The target is a FtsK/SpoIIIE family protein (possibly a single domain of it) from an unclassified Clostridium.

Target sequence: MVEEDTTETQKESKPERDEYFEEAGRFVIESDRAAAGQLQRRFSIGFNRAGRIIDQLHKAGVVGPAEGTKPRKILMSKNEFEMMLGNAPEPVSEEEIDAITEEFGQQ

Starting nanobody, numbered sequentially along the chain: QVQLQESGGGLVQAGGSLRLSCAVSGIDSNTYFVYWYRQAPGKQRELVAIIFNNDNTNYADSAKGRFTISRDNTKNTVYLQMDNLKPEDTAVYYCNAKRLGVHYWGQGTQVTVSS

A model of the two together, with the target as the first chain:
């Protein structure tokens, strides 16, 4: 029984996500900047493809909406991004729990 | 204003099931992530499950295979289906919504699993 053996036949139409989606997400989170130019240089891709990757990251909640001339906000932590990709959650430190608890204690 | 209200907790025997609900108001469906956390007496809070706005999910090891998080966007409600409950699942369960980097908490609902 092998459910994944049919993956060698991926013909696409357009894939749901660019092959660089995961690396780009990690990159923008680490660099705290989401711009097409950065992706173009980092991945040696054209402007339109870089823009589509940024749009994919926005739809996934990784980056905020376009803000005119301001950089888009990074809205997801590295741990959250990895969990969205299916990776195991990292342990939550007492410091992180205290920060979340601060919001929890509001009326 | 954003409000989260948990419900569905209670007393259940080991091996039983419960479905928790987190009703969300004040923000649009599909614009927020939802976490379920739990806290047992004398223990630190721990992550149980997450559902992202693209409906991808993730689970703590203690929940995998027994708990299922899901979303009903028509009701703006997130569920945690808990099956094969064990006494160690006894805790207050909290939902947390995150939108645009801001966290919102519910009040919690008690789950008690008797042996």
């Amino acid at each position: 029984m092998v459910e994944e053996d049919t993956t060698e036949t991926q013909k696409e139409s357009k894939p749901e996500r660019d092959e660089y989606f995961e690396e780009a997400g990690r990159f923008v989170i680490e660099s705290d900047r989401a711009a097409a130019g950065q992706l173009q240089r980092r991945f040696s891709i054209g402007f339109n493809r870089a823009g589509r990757i940024i749009d994919q990251l926005h739809k996934a909640g990784v980056v905020g909406p376009a803000e005119g001339t301001k950089p888009r906000k990074i809205l997801m932590s590295k741990n959250e991004f990895e969990m969205m990709l299916g990776n195991a959650p990292e342990p939550v430190s007492e410091e992180e729990i205290d920060a979340i608890t601060e919001e929890f204690g509001q009326q | 204003q954003v409000q989260l209200q948990e419900s569905g907790g209670g007393l259940v025997q080991a091996g039983g099931s419960l479905r928790l609900s987190c009703a969300v108001s004040g923000i649009d469906s599909n614009t927020y992530f939802v976490y379920w956390y739990r806290q047992a007496p004398g223990k630190q809070r721990e992550l149980v499950a997450i559902i992202f706005n693209n409906d991808n999910t993730n689970y703590a090891d203690s929940a995998k295979g027994r708990f299922t998080i899901s979303r009903d966007n028509t009701k703006n409600t997130v569920y945690l289906q808990m099956d094969n409950l064990k006494p160690e699942d006894t805790a207050v369960y909290y939902c947390n919504a995150k939108r645009l980097g801001v966290h919102y908490w519910g009040q919690g609902t008690q789950v008690t699993v008797s042996s």

All structures and binding effects here are computed, not measured.

The first mutant, V102E in the binder's CDR3, is predicted to be neutral. Neither valine nor glutamate holds a steady contact with the target, which may be why the added charge matters little. The starting design stays.

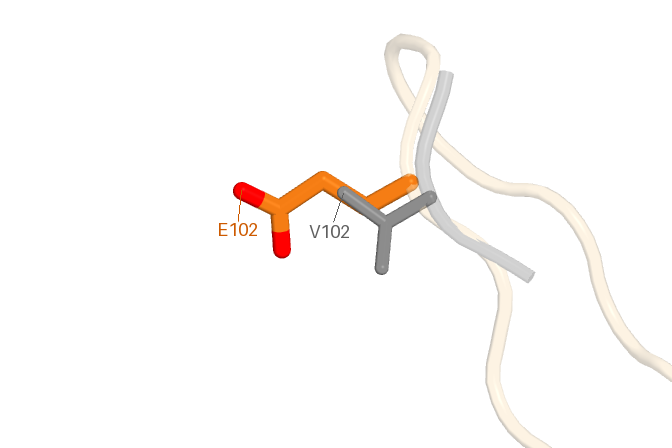
V102E, with no target residue near enough to draw; in close-ups the old side chain is gray, the new one orange and target residues blue. Here and below, any dashes link polar atoms that lie close in one sampled model; the text goes by what most predictions agree on, which may be fewer bonds.

Y35Q in CDR1 is expected to help. Tyr35 hydrogen-bonds to target Glu80, whereas Gln35 has no lasting contact. Binder Phe33 now packs against Glu80 and leaves target Gly61, and binder Leu47 leaves target Pro89. The smaller residue may let Phe33 settle differently, but the contacts do not clearly explain the gain. This mutant becomes the best design so far.

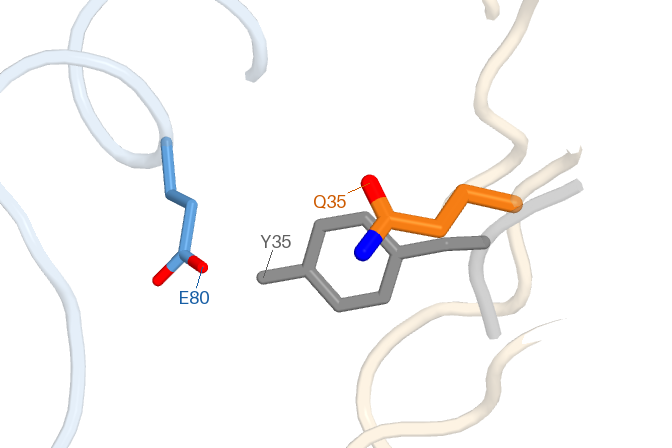
Y35Q beside target Glu80.

Y32M, also in CDR1, is computed to be unfavorable and is dropped. The tyrosine lies against target Ala60 and Gly61, and methionine keeps neither contact. A flat ring probably covers these small residues better than a flexible chain does.

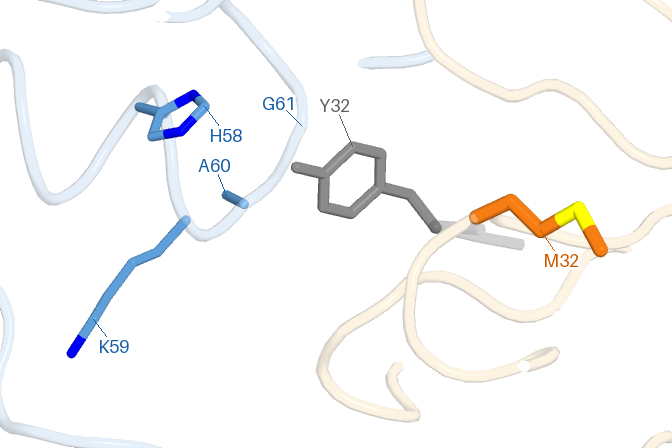
Y32M with target His58, Lys59, Ala60 and Gly61.

In CDR2, F52L is predicted to be very harmful. Phe52 packs against target Met83 and Met84, and with leucine the binder has no reliable placement. Methionine pairs well with aromatic rings, so hydrophobicity alone may not be enough here.

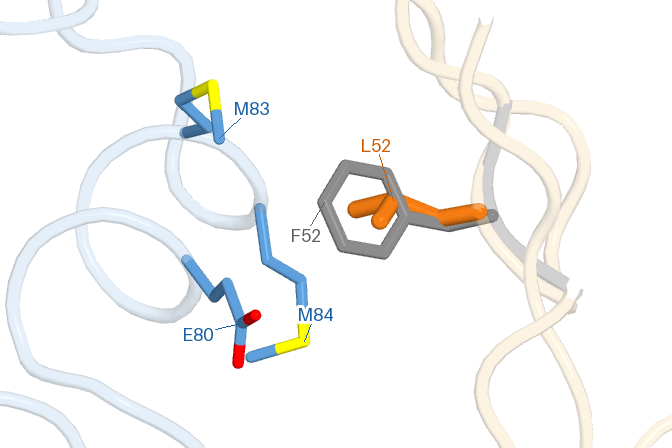
F52L overlaid on the earlier pose, with target Glu80, Met83 and Met84.

Y59Q in CDR2 is predicted to be harmless, but brings no gain and is not kept. Both side chains only graze target Pro89, suggesting a peripheral position. Binder Trp105 loses its packing on target Phe104 at no evident cost.

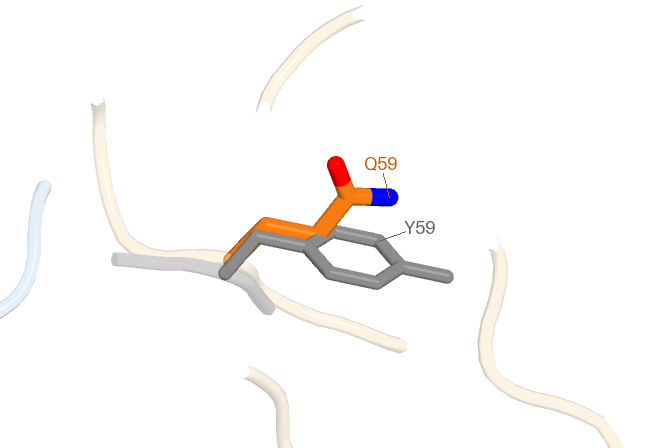
Y59Q, with no target residue within drawing range.

The CDR3 pair K98Y and H103F is far inferior by the score. Lys98 forms a salt bridge with target Glu80 and a hydrogen bond to the backbone of target Leu75, while His103 hydrogen-bonds to Glu80 and packs on target Ile100. The mutant cannot be placed with confidence. Losing polar partners for Glu80 is a plausible cause, though the two mutations cannot be judged separately.

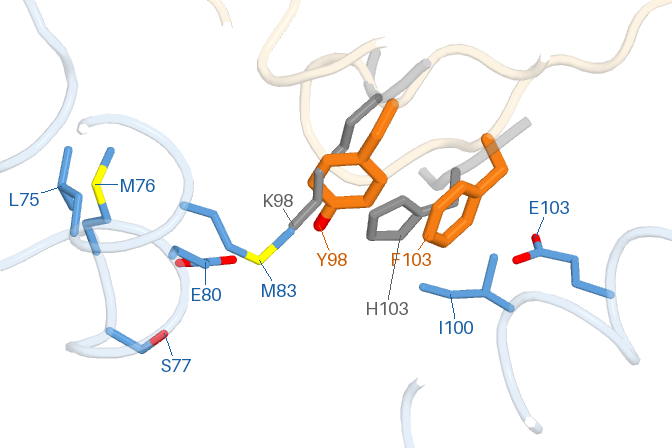
K98Y and H103F with target Leu75, Met76, Ser77, Glu80, Met83, Ile100 and Glu103.

Together, I50L in CDR2 and L100I in CDR3 are expected to hurt badly. Ile50 rests on target Met83 and Leu100 just brushes target Leu75; after the swaps, no dependable pose emerges. Both mutations keep size and hydrophobicity, so branching may matter at one site or both.

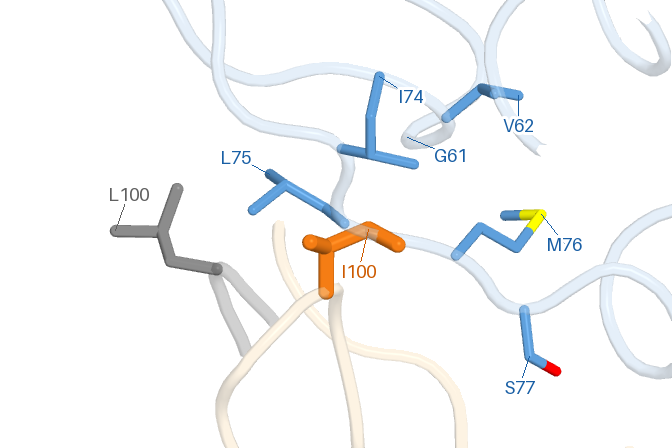
L100I overlaid on the earlier pose, near target Val62, Ile74, Leu75 and Met76.

F33N with I50V is computed to be strongly unfavorable. Binder Phe33 packs on target Glu80 and binder Ile50 on target Met83, and the mutant's binding mode is uncertain. Both replacements remove nonpolar surface facing the same target helix, and either could be responsible.

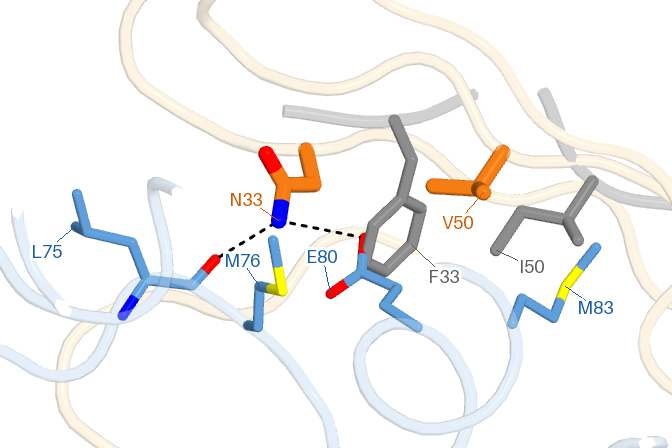
F33N and I50V with target Leu75, Met76, Glu80 and Met83.

F33L alone is predicted to be harmless. Leucine packs on target Glu80 as the phenylalanine does, so this CDR1 position seems not to need a ring. With nothing gained, the Y35Q mutant remains the best design so far.

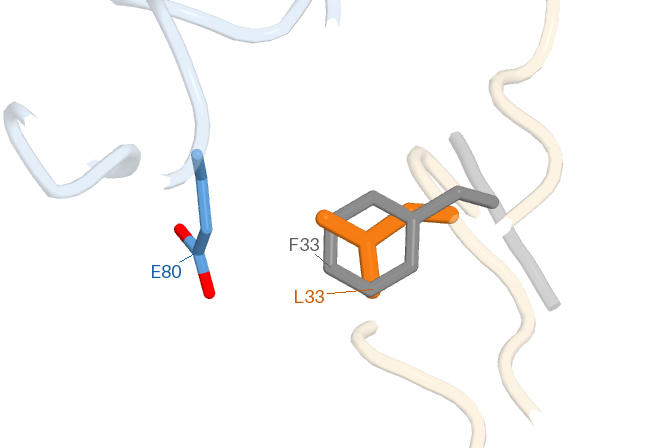
F33L against target Glu80.

The CDR2 mutations N54F and N56E are together superior by the score. Asn54 has no stable contact, but Phe54 packs on target Ser13, Lys14, Pro15, Lys59 and Ala60, spanning a loop and a helix. Asn56 only skims target Met84, whereas Glu56 packs against it and forms a salt bridge with target Arg17. Added buried surface and charge pairing could both contribute. Both mutations join Y35Q in the best design so far.

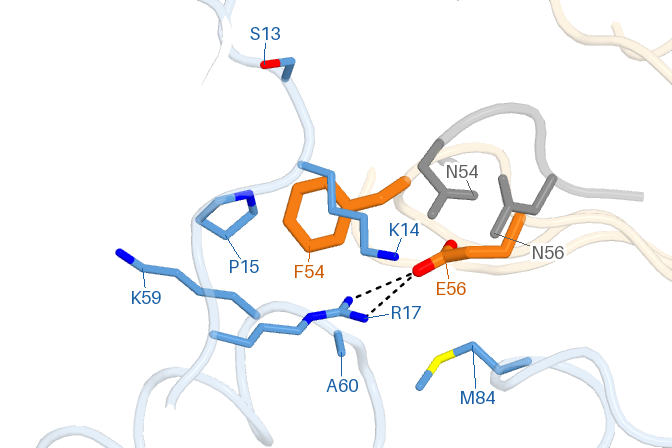
N54F and N56E with target Ser13, Lys14, Pro15, Arg17, Lys59, Ala60 and Met84.

Combining N58Y in CDR2 with L100V in CDR3 is expected to hurt. Asn58 packs on target Met83 and hydrogen-bonds to the backbone of Met83 and Asn87. Tyr58 packs on Met83 and Pro89 but makes neither bond, while Val100 sits more firmly on target Leu75 than the leucine does. The pose moves, and binder Gln44 and His103 lose their packing on target Glu94 and Ile100, respectively. The new packing apparently does not repay these losses.

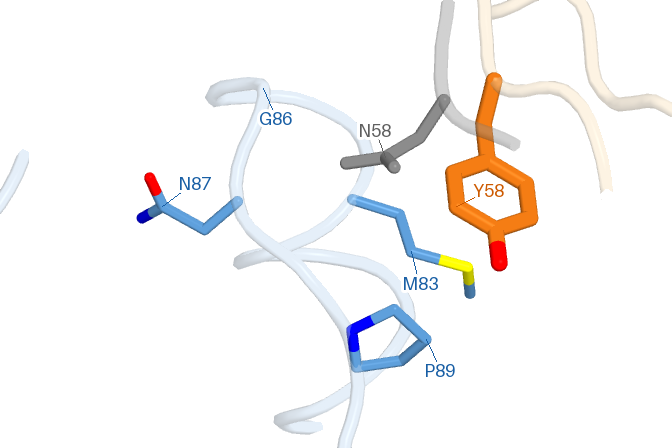
N58Y with target Met83, Gly86, Asn87 and Pro89.

Y59R with L100R is predicted to be very harmful. Binder Tyr59 lightly touches target Pro89, and binder Leu100 target Pro65 and Leu75. Neither arginine finds a salt bridge: Arg59 has no steady partner and Arg100 only brushes Leu75. The binder shifts, its Gln35 gaining a hydrogen bond to target Glu80 while its Phe33, Gln44 and Phe52 lose packing. Long, charged side chains may suit these nonpolar neighbors poorly, but which arginine matters is unresolved.

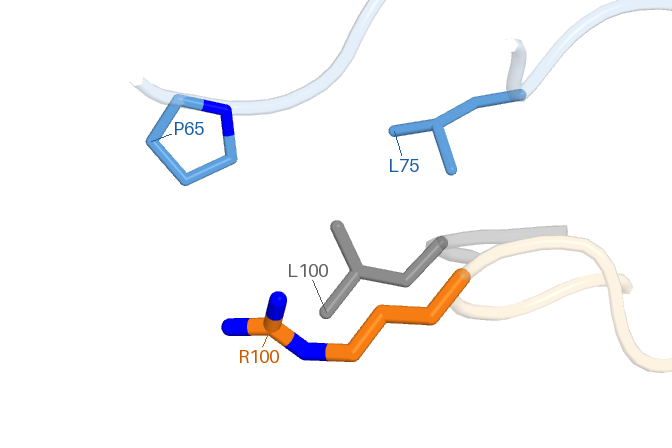
L100R near target Pro65 and Leu75.

F52S is far inferior by the score. In the best design so far, Phe52 covers target Met76, Glu80, Met83 and Met84; serine reaches only Met83 and Met84. The pose changes, pulling binder Phe54 off target Pro15 and Lys59, and binder Leu47 off Met83. As with leucine, the result suggests that the ring helps seat the whole binder.

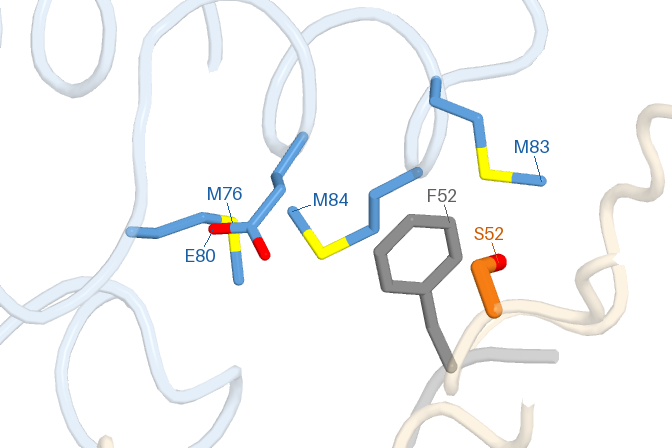
F52S with target Met76, Glu80, Met83 and Met84.

F54V is computed to be unfavorable. Valine packs on target Ala60 and Met84 but gives up the phenylalanine's contacts with Ser13, Lys14, Pro15 and Lys59, presumably because it is too short. Binder Lys98 also loses its bond to the target Leu75 backbone. Since Glu56 is unchanged, this supports a contribution from Phe54 itself.

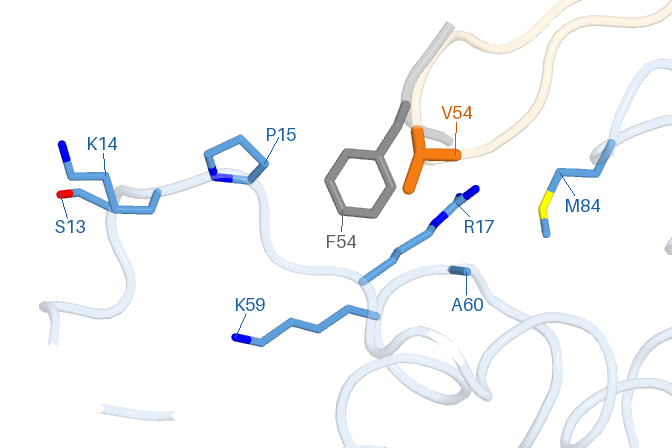
F54V with target Ser13, Lys14, Pro15, Arg17, Lys59, Ala60 and Met84.

N58Q is expected to hurt. Glutamine still packs on target Met83, but the asparagine's hydrogen bonds to the Met83 and Asn87 backbone are gone. The extra methylene probably carries the amide out of position.

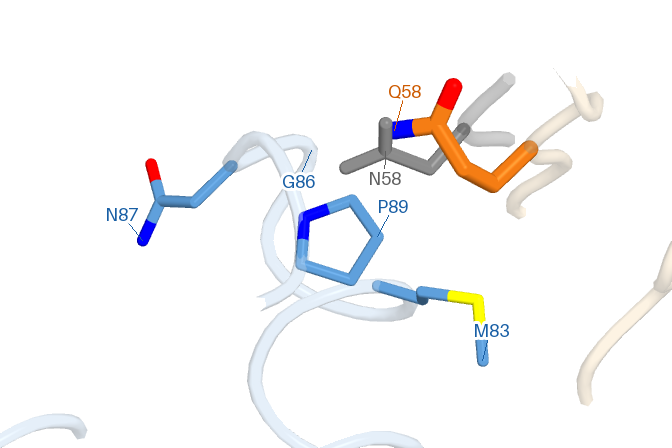
N58Q with target Met83, Gly86, Asn87 and Pro89.

F54N together with N58D is computed to be highly unfavorable, and no credible pose is found. The first mutation removes the ring that spans target Pro15 and Ala60. The second replaces the amide bonded to the target backbone with a carboxylate, which cannot donate hydrogen bonds. Earlier designs do have a pose with Asn54, which casts suspicion on Asp58 without isolating it.

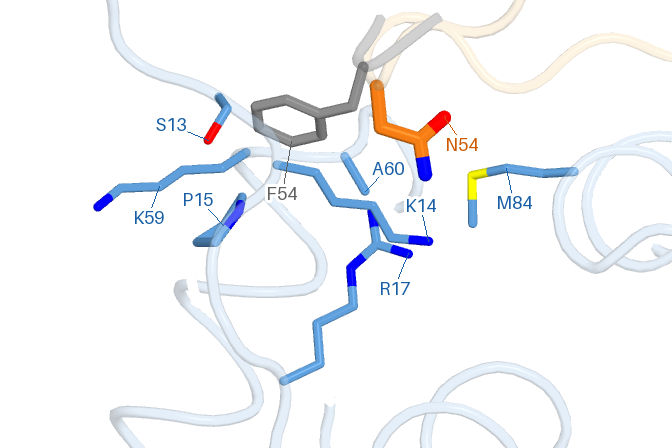
F54N overlaid on the earlier pose, with target Ser13, Lys14, Pro15, Arg17, Lys59, Ala60 and Met84.

F52Y with H103L is inferior by the score. Tyr52 keeps the packing on target Met83 and Met84 and adds hydrogen bonds to the backbone of Glu80 and Met84, but loses packing on Met76 and Glu80. Leu103 keeps the histidine's contact with target Ile100 but not with Phe104, and binder Ile50 comes off Met83. The new bonds seem not to offset the lost packing, though either mutation could account for the decline.

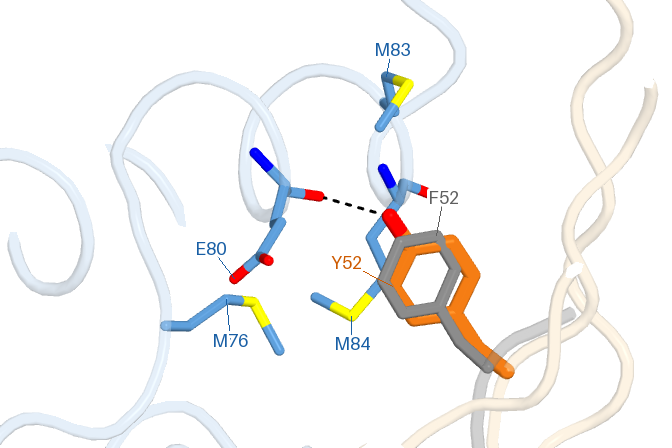
F52Y with target Met76, Glu80, Met83 and Met84.

The best design overall carries Y35Q, N54F and N56E. It is far superior to the start by the score, and its predicted interface is moderately confident.

Final sequence: QVQLQESGGGLVQAGGSLRLSCAVSGIDSNTYFVQWYRQAPGKQRELVAIIFNFDETNYADSAKGRFTISRDNTKNTVYLQMDNLKPEDTAVYYCNAKRLGVHYWGQGTQVTVSS

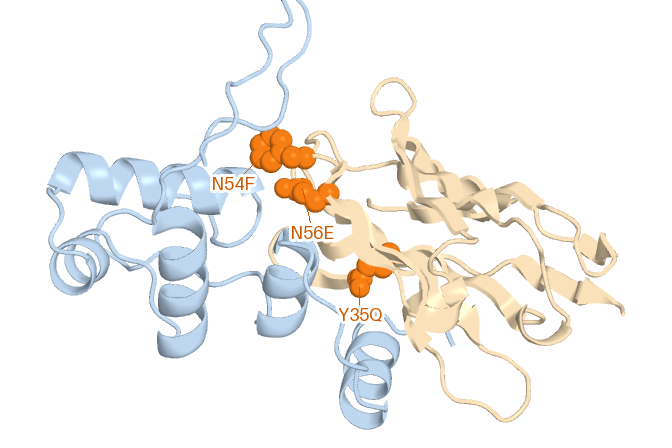
The final complex, with the target pale blue, the binder pale orange and side chains that differ from the start as orange spheres.

The predictions favor a binder that covers target Met76, Glu80, Met83 and Met84 with nonpolar side chains: phenylalanine at binder position 52, phenylalanine or leucine at 33 and, on weaker evidence, isoleucine at 50. They also favor a large ring at 54 reaching target Pro15, Lys59 and Ala60, and keeping binder Tyr32. The preferred polar residues are asparagine at 58 for the backbone of target Met83 and Asn87 and, judged only from paired mutations, lysine at 98 for target Glu80 and glutamate at 56 for target Arg17. At 35, glutamine is preferred to tyrosine despite the lost hydrogen bond. Binder His103 and Trp105 complete the modelled interface on target Ile100 and Phe104.

The changes to avoid are smaller side chains at binder positions 52 and 54, longer ones at 58, arginines at both 59 and 100, and aromatic replacements for both Lys98 and His103. Even conservative swaps near target Met83 can be costly in these predictions.